# Side-chain recognition between a nanobody and YwpF

The target was the uncharacterized protein YwpF from Bacillus subtilis.

Target sequence: MKTFKLVDLNVERVDKEEQSIEQFPLIDGLIINKEDGENHWLIEALVQKEHLSFFEQLQNSQSEAKVFVTITKKSNRPAQLTAAVKNIVKLEESIQVLLYGQMVTRKQQGTETILESLVKEGYTGTKLIEAFKQKL

Starting nanobody, numbered sequentially along its chain: EVQLLESGGGEVQPGGSLRLSCAASGFPLRLTVTSWYRQAPGKQREWVSVILSSGYTDYAESVKGRFTISRDNAKNTLYLQMSSLRAEDTAVYYCAKPASGGSIDVVDYWGQGTLVTVKP

Here is the predicted structure of the unmutated complex.
């Protein structure tokens, strides 16, 4: 397994009416590649206690969310994961949040870009599926 | 000064048990990711187990169900309880502290290691 400094954390907020990305200022952060052949990663984030309700709601939903992380230096390109809250530890003025999930590969990201472009060109339904398969 | 000192290695029969200890100084274990690694003769050093600052633990597939990582925060000591030992577990075992805020592939500090020998 390999460990890296987590320097920026953004988590998708999915309310019934809106989707947004919320930035969580890090007191400290660590991201870990499990190197398990299944692209599993762990995120350990120390954040201010005011963020407890957000992460508890995400944990209670038992849902995965889109997570964007910046590793090592703030100037690096963010990486995307699909992850869930695995644990929350309450401290005096902060919380330790453990997220677990999978890193989204460049191939998967490229696939989404292809779909987005086809939708913008007006492809829908069966035509969209066939056009997408042609571009794979 | 950060220091890691392993102990508890020795010779054991197949199916036997050992508990390894790693006395840490210069940093608190409760706030730090720490790991066990091992190196068999003629092989590369491989990851065995990790404990996160949150207390979450994980294991290499080859040792799951047989090894348990733990720590005593009051004694600032990391442990590896090994059971159902096999010949392939023969190695020098190291505790390790990864780099914080640095390179992605660098362990900052290694212990000197403790030898575990599982006799046929």
């Amino acid at each position: 397994m390999k460990t890296f400094k987590l320097v920026d954390l953004n988590v998708e907020r999915v309310d019934k009416e809106e989707q947004s990305i919320e930035q969580f200022p890090l007191i400290d952060g660590l991201i870990i590649n499990k190197e398990d052949g299944e692209n599993h990663w762990l995120i350990e984030a120390l954040v201010q206690k005011e963020h407890l309700s957000f992460f508890e709601q995400l944990q209670n939903s038992q849902s995965e969310a889109k997570v964007f992380v910046t590793i090592t230096k703030k100037s690096n390109r963010p990486a995307q994961l699909t992850a869930a809250v695995k644990n929350i530890v309450k401290l005096e003025e902060s919380i330790q949040v453990l997220l677990y999930g999978q890193m989204v590969t460049r191939k998967q990201q490229g696939t989404e870009t292809i779909l987005e472009s086809l939708v913008k060109e007006g492809y829908t339904g069966t035509k969209l599926i066939e056009a997408f398969k042609q571009k794979l | 000064e950060v220091q890691l000192l392993e102990s508890g290695g020795g010779e054991v029969q197949p199916g036997g048990s050992l508990r390894l200890s790693c006395a840490a100084s210069g940093f608190p274990l409760r706030l730090t990711v720490t790991s066990w690694y091992r190196q068999a003769p003629g092989k590369q050093r491989e990851w065995v187990s990790v404990i996160l600052s949150s207390g979450y633990t994980d294991y290499a597939e080859s040792v799951k169900g047989r090894f348990t990582i733990s720590r005593d925060n009051a004694k600032n000591t990391l442990y590896l309880q090994m059971s159902s030992l096999r010949a392939e577990d023969t190695a020098v075992y190291y505790c390790a502290k990864p780099a914080s805020g640095g390179s992605i592939d660098v362990v900052d500090y290694w212990g000197q290691g403790t030898l575990v020998t599982v006799k046929p």

All structures and binding outcomes described here were computed predictions, not measurements.

## 1. L52→R/S53→K/I104→V/D105→L

These replacements added positive charge to the binder's CDR2 and removed an acid from CDR3. The starting nanobody had no reliable placement on YwpF, so the old residues had no assignable contacts. According to the structural model, binding remained equally poor. No defined complex emerged, and the starting design stayed as the parent sequence.

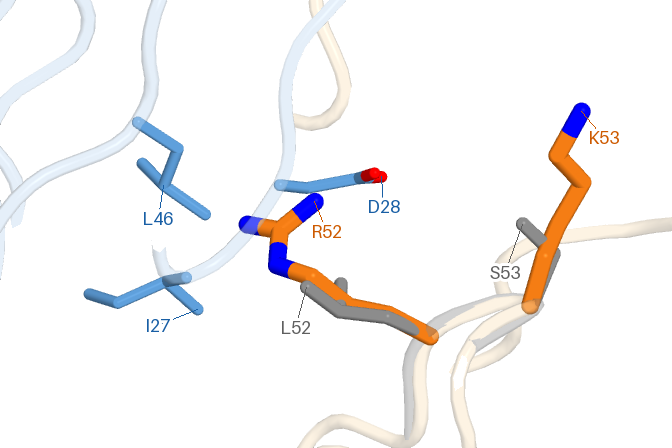
L52→R/S53→K near target I27, D28 and L46, with the old binder overlaid on the new pose, old side chains gray, new ones orange and target residues blue. In every panel, a dashed line is a polar contact in that particular model; only those that persist from model to model count as bonds in the text.

## 2. V33→D/S54→K/G101→E

Each CDR received a charge at a position without a known partner. The variant was predicted to preserve the same poor affinity. It too lacked a settled position and was dropped.

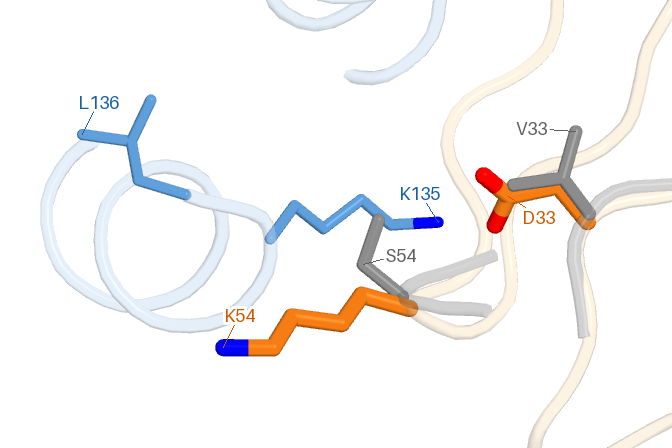
S54→K/V33→D near target K135 and L136, with the old binder overlaid on the new pose.

## 3. P98→L/S100→A/I104→Y

CDR3, still without defined contacts, lost a proline and gained an alanine and an aromatic ring. Relative to the parent sequence, the modelled association was no better. The binder remained unplaced, and the starting sequence was kept.

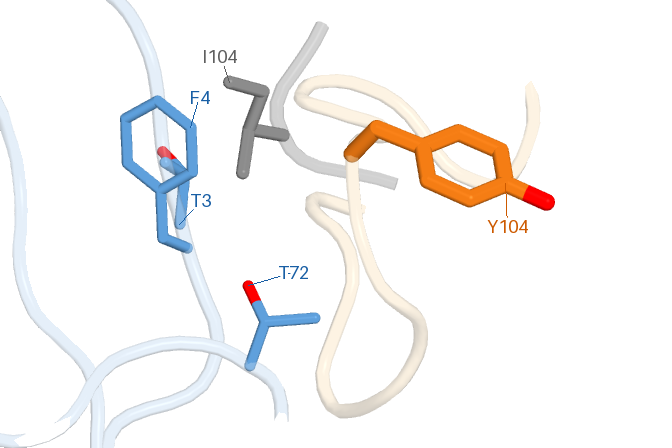
I104→Y with target T3, F4 and T72.

## 4. S53→R/S54→T/V106→S

Neighbouring CDR2 serines became arginine and threonine, and a CDR3 valine became serine; none had an established contact. In the structural model, these replacements increased binding, and the variant became the parent sequence.

A defined interface appeared. Binder R53 formed salt bridges with target D28 and E44, along with hydrogen bonds to E44 involving the backbone. Binder T54 hydrogen-bonded to target E44 and Q96 and fitted against V89 and L98. S106 had no lasting partner, so the CDR2 pair probably supplied the gain: a cation for the acidic patch, and a threonine offering both a hydroxyl and a methyl group to a mixed surface.

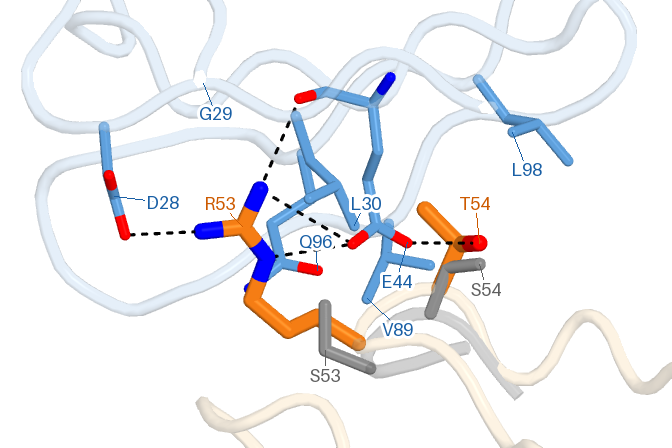
S53→R/S54→T with target D28, E44, V89, Q96 and L98.

## 5. A99→G/S100→P/G102→D

Binder A99 and S100 had no persistent contacts, while G102 grazed target T3 and F4. The variant was predicted to be roughly affinity-preserving and was not retained.

P100 only brushed target K5, and D102 brushed T72 and K73. The binder shifted, gaining framework contacts with target M1 and K34 while losing some CDR2 contacts with I32 and E44. These changes may have cancelled out.

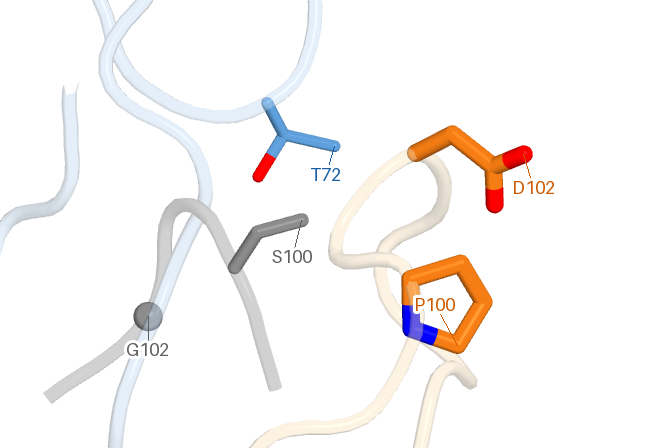
G102→D/S100→P near target T72, with the old binder overlaid on the new pose.

## 6. T54→S/G102→R/S103→L

Binder T54 had rested against target E44, V89, Q96 and L98. G102 had skimmed target T3 and F4, and S103 had shared a backbone hydrogen bond with T3. Compared with the parent sequence, the variant weakened the predicted association and was discarded.

In a shifted pose, S54 still bonded to target E44 but no longer reached V89 or L98, plausibly for want of the methyl group. R102 lay near the like charge of target K5, L103 made no stable contact, and R53 lost its salt bridge to E44. Any of these could have contributed.

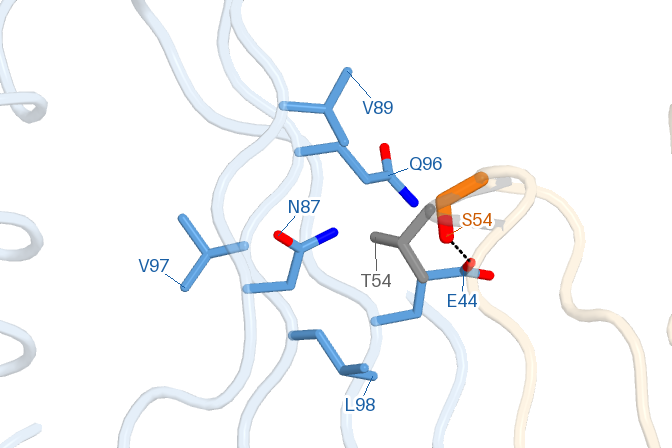
T54→S with target E44, V89, Q96 and L98.

## 7. S100→A/G102→D/I104→Y

Binder S100 had no regular partner, G102 lightly met target T3 and F4, and I104 just reached T3. The model left binding about unchanged, and the parent sequence stood.

Y104 lay against target F4, K5 and T72, while A100 and D102 stayed unengaged. As the binder moved, however, R53 lost some contact with target E44, and T54 left V89. The new aromatic packing may have been offset by a looser CDR2.

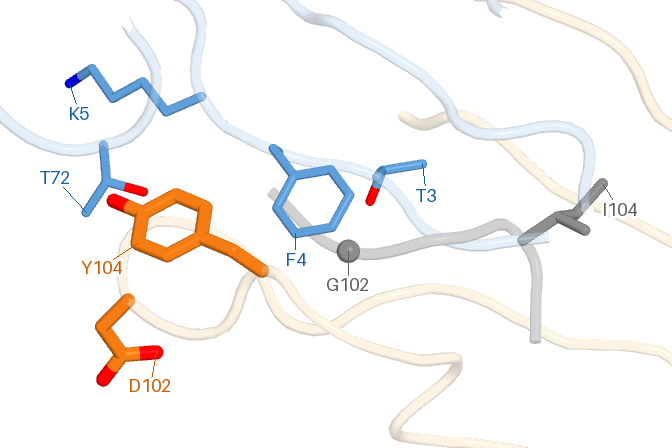
I104→Y/G102→D near target T3, F4, K5 and T72, with the old binder overlaid on the new pose.

## 8. R53→S/T54→S/S103→Y

Binder R53 had paired with target D28 and E44, T54 had occupied the adjoining surface, and S103 had bonded to the backbone of T3. The variant was predicted to be strongly affinity-lowering and was rejected.

No reliable complex remained. Restoring the original serines probably undid the CDR2 anchor, although an effect of Y103 could not be excluded.

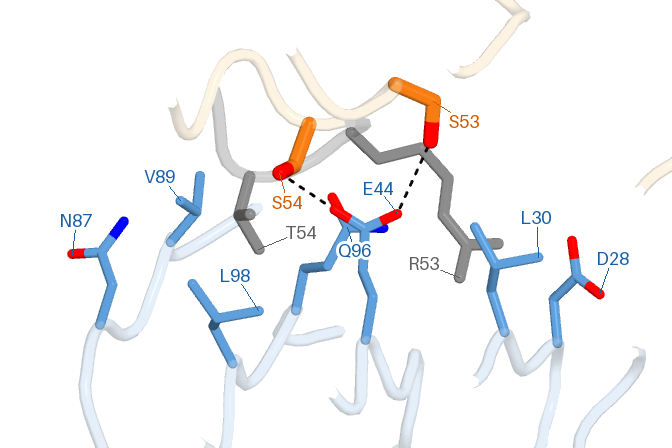
R53→S/T54→S with target D28, E44, V89, Q96 and L98.

## 9. R30→S/L52→R/R53→D/S100→W

Binder L52 had packed against target I32 and E44, beside the salt bridges of R53. R30 had grazed target Q96, and S100 had been free. Relative to the parent sequence, which was kept, the computed association was far weaker.

The binder lost its defined placement. D53 would have faced target D28 and E44 with a repelling charge, and R52 would have brought a charge to nonpolar I32. Both were plausible causes, but neither was tested alone.

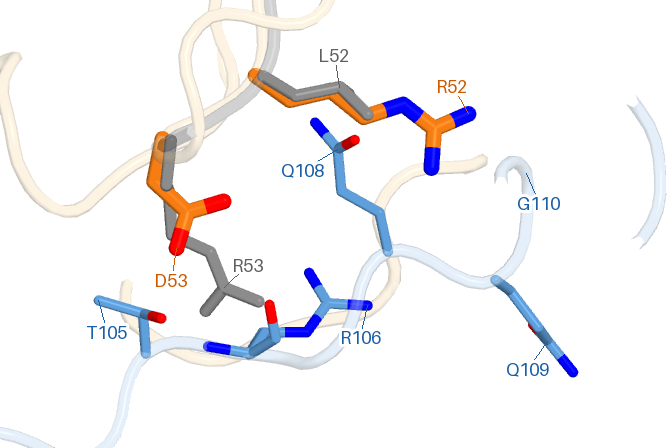
R53→D/L52→R near target T105, R106 and Q108, with the old binder overlaid on the new pose.

## 10. V50→I/G101→L/G102→S

Binder V50 had contacted target M1, while G101 had brushed K5 and T72, and G102 had brushed T3 and F4. According to the model, these replacements slightly decreased binding, and they were not carried forward.

I50 kept the M1 contact, L101 packed against target K5, D28 and L30, and S102 grazed K5. The pose shifted, trading CDR2 contacts, including that of L52 with target I32, for others. The contacts did not clearly explain the small loss.

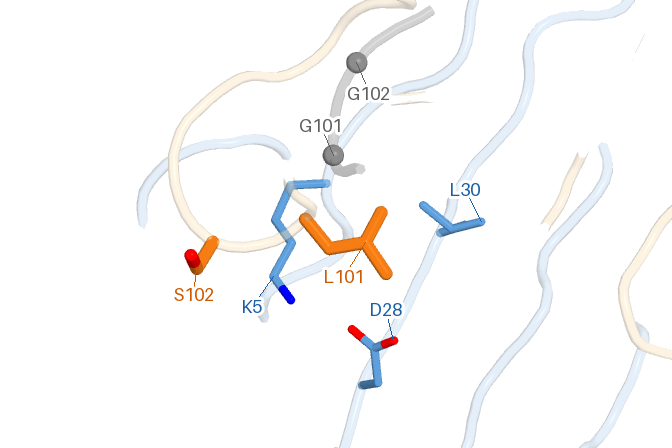
G101→L/G102→S near target K5, D28 and L30, with the old binder overlaid on the new pose.

## 11. L31→S/T54→Y/Y56→E/D58→F

Binder Y56 had hydrogen-bonded to target K34 and covered L42, K86 and L98. T54 had nestled beside target E44 and V89, D58 had met M1, and L31 had grazed Q96. The variant was predicted to lower affinity sharply and was set aside.

No dependable pose survived. Tyrosine was probably too large for the threonine site, and glutamate poorly suited to the target's leucines.

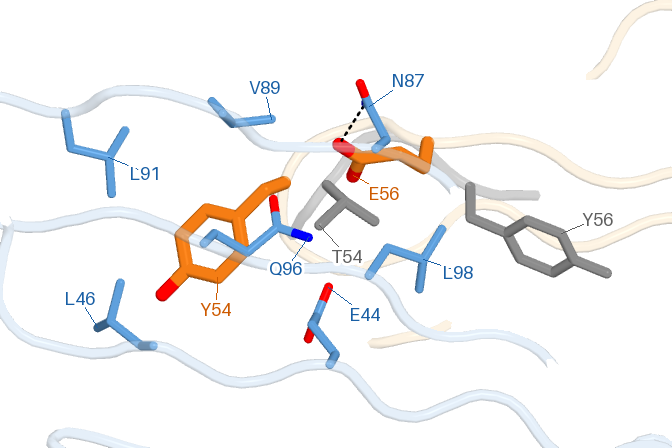
T54→Y/Y56→E with target E44, N87, V89, Q96 and L98.

## 12. L52→E/R53→N/T54→K

These binder residues had all contacted target E44, with L52 also reaching I32, R53 reaching D28 and T54 reaching V89, Q96 and L98. Against the parent sequence, the predicted association weakened greatly, and the variant was dropped.

The binder could no longer be placed with confidence. The likely reason was mismatched chemistry: an acid beside target E44, no cation at position 53, and a long lysine in a compact site.

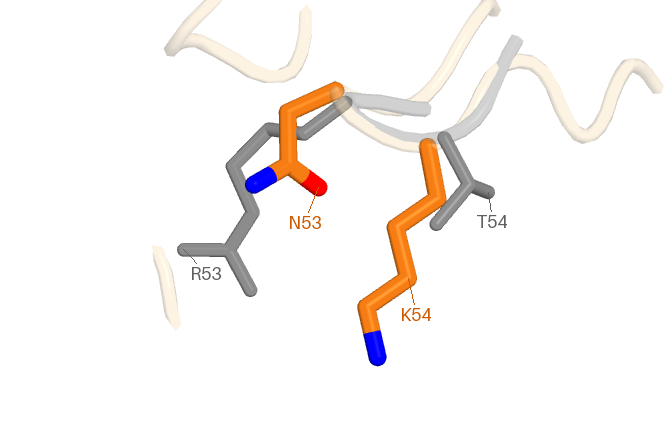
T54→K/R53→N, with the old binder overlaid on the new pose.

## 13. P98→L/A99→G/S100→P/S103→E

Of these CDR3 residues, only S103 had held a steady contact, its backbone bond to target T3. The structural model indicated increased binding, and this variant became the parent sequence.

Binder L98 grazed target T3, the G99 backbone bonded to T3, and P100 packed against F4 and K5. E103 had no lasting partner, but binder D58 gained a salt bridge with target K34. Since G99 and P100 had brought no gain in variant 5, the difference probably lay in their context: the replacements at 98 and 103, or the retained G102.

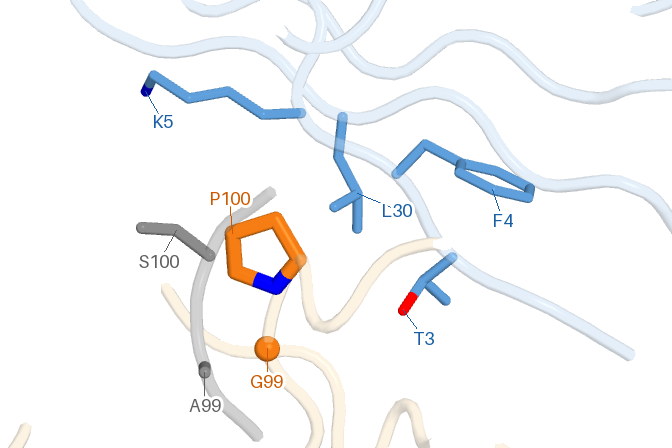
S100→P/A99→G with target T3, F4, K5 and L30.

## 14. R53→K/Y56→F/P100→Y

Binder R53 had bridged target D28 and E44, Y56 had covered L42, K86 and L98, and P100 had met F4 and K5. The variant was predicted to be strongly affinity-enhancing and became the parent sequence.

Y100 extended the packing to target L30 and hydrogen-bonded to D28, while binder E103 gained a salt bridge with K2 and contact with F4. K53 kept the salt bridge to target D28 but not to E44, and F56 still covered L42 and L98. Tyrosine's combination of ring and hydroxyl seemed the likeliest source of the gain, though no variant isolated it.

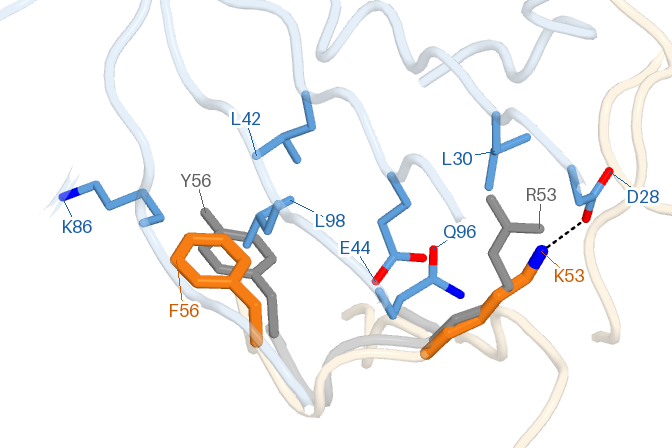
R53→K/Y56→F with target D28, L42, E44, K86 and L98.

## 15. T54→K/Y100→S/G102→V

Binder T54 had bonded to target E44 and N87, Y100 had spanned F4, K5, D28 and L30, and G102 had paired with the backbone of T3. Relative to the parent sequence, these replacements greatly weakened the modelled association and were not kept.

The defined complex disappeared. Lysine probably fitted the threonine site poorly, serine lacked the packing ring, and valine may have restricted the loop's backbone.

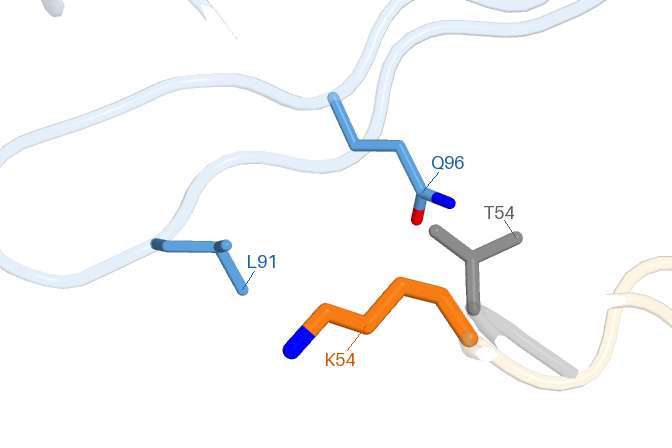
T54→K near target L91 and Q96, with the old binder overlaid on the new pose.

## What the predictions favored

Variant 14, which carried the replacements of variants 4 and 13, was the best design overall. It had a confidently modelled interface and was predicted to bind far better than the start.

Its sequence: EVQLLESGGGEVQPGGSLRLSCAASGFPLRLTVTSWYRQAPGKQREWVSVILKTGFTDYAESVKGRFTISRDNAKNTLYLQMSSLRAEDTAVYYCAKLGYGGEIDSVDYWGQGTLVTVKP

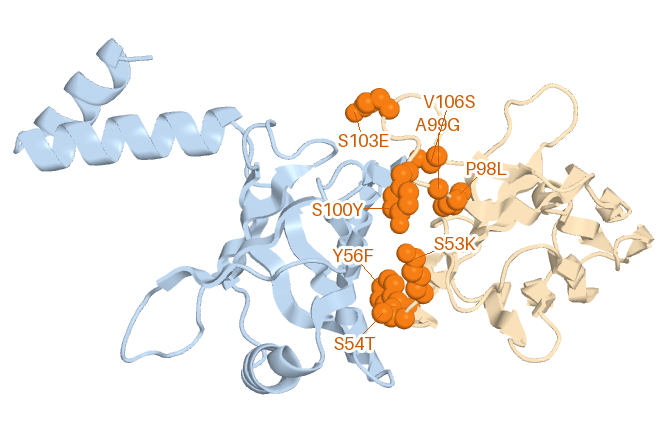
The whole final complex, with the target pale blue, the binder pale orange and side chains that differ from the start as orange spheres.

In the binder's CDR2, the predictions favored leucine at 52 against target I32, a cation at 53 facing D28, threonine at 54 between E44 and V89, and an aromatic ring at 56 over L42 and L98. An acid at 58 complemented target K34, and binder W47 and V50 covered M1. The cation apparently needed suitable neighbours, since K53 had not rescued variant 1.

In CDR3, they favored glycines at 99, 101 and 102, whose backbones bonded to target T3, with binder L98 and S106 packing against that same residue. Tyrosine at 100 suited target F4, K5, D28 and L30, and glutamate at 103 paired with K2.

The predictions disfavored every variant that replaced T54, removed the cation at 53 or put a charge at 52 of a docked binder, although each carried other replacements too. Extra CDR3 bulk accompanied by a shift in the CDR2 contacts brought no predicted benefit.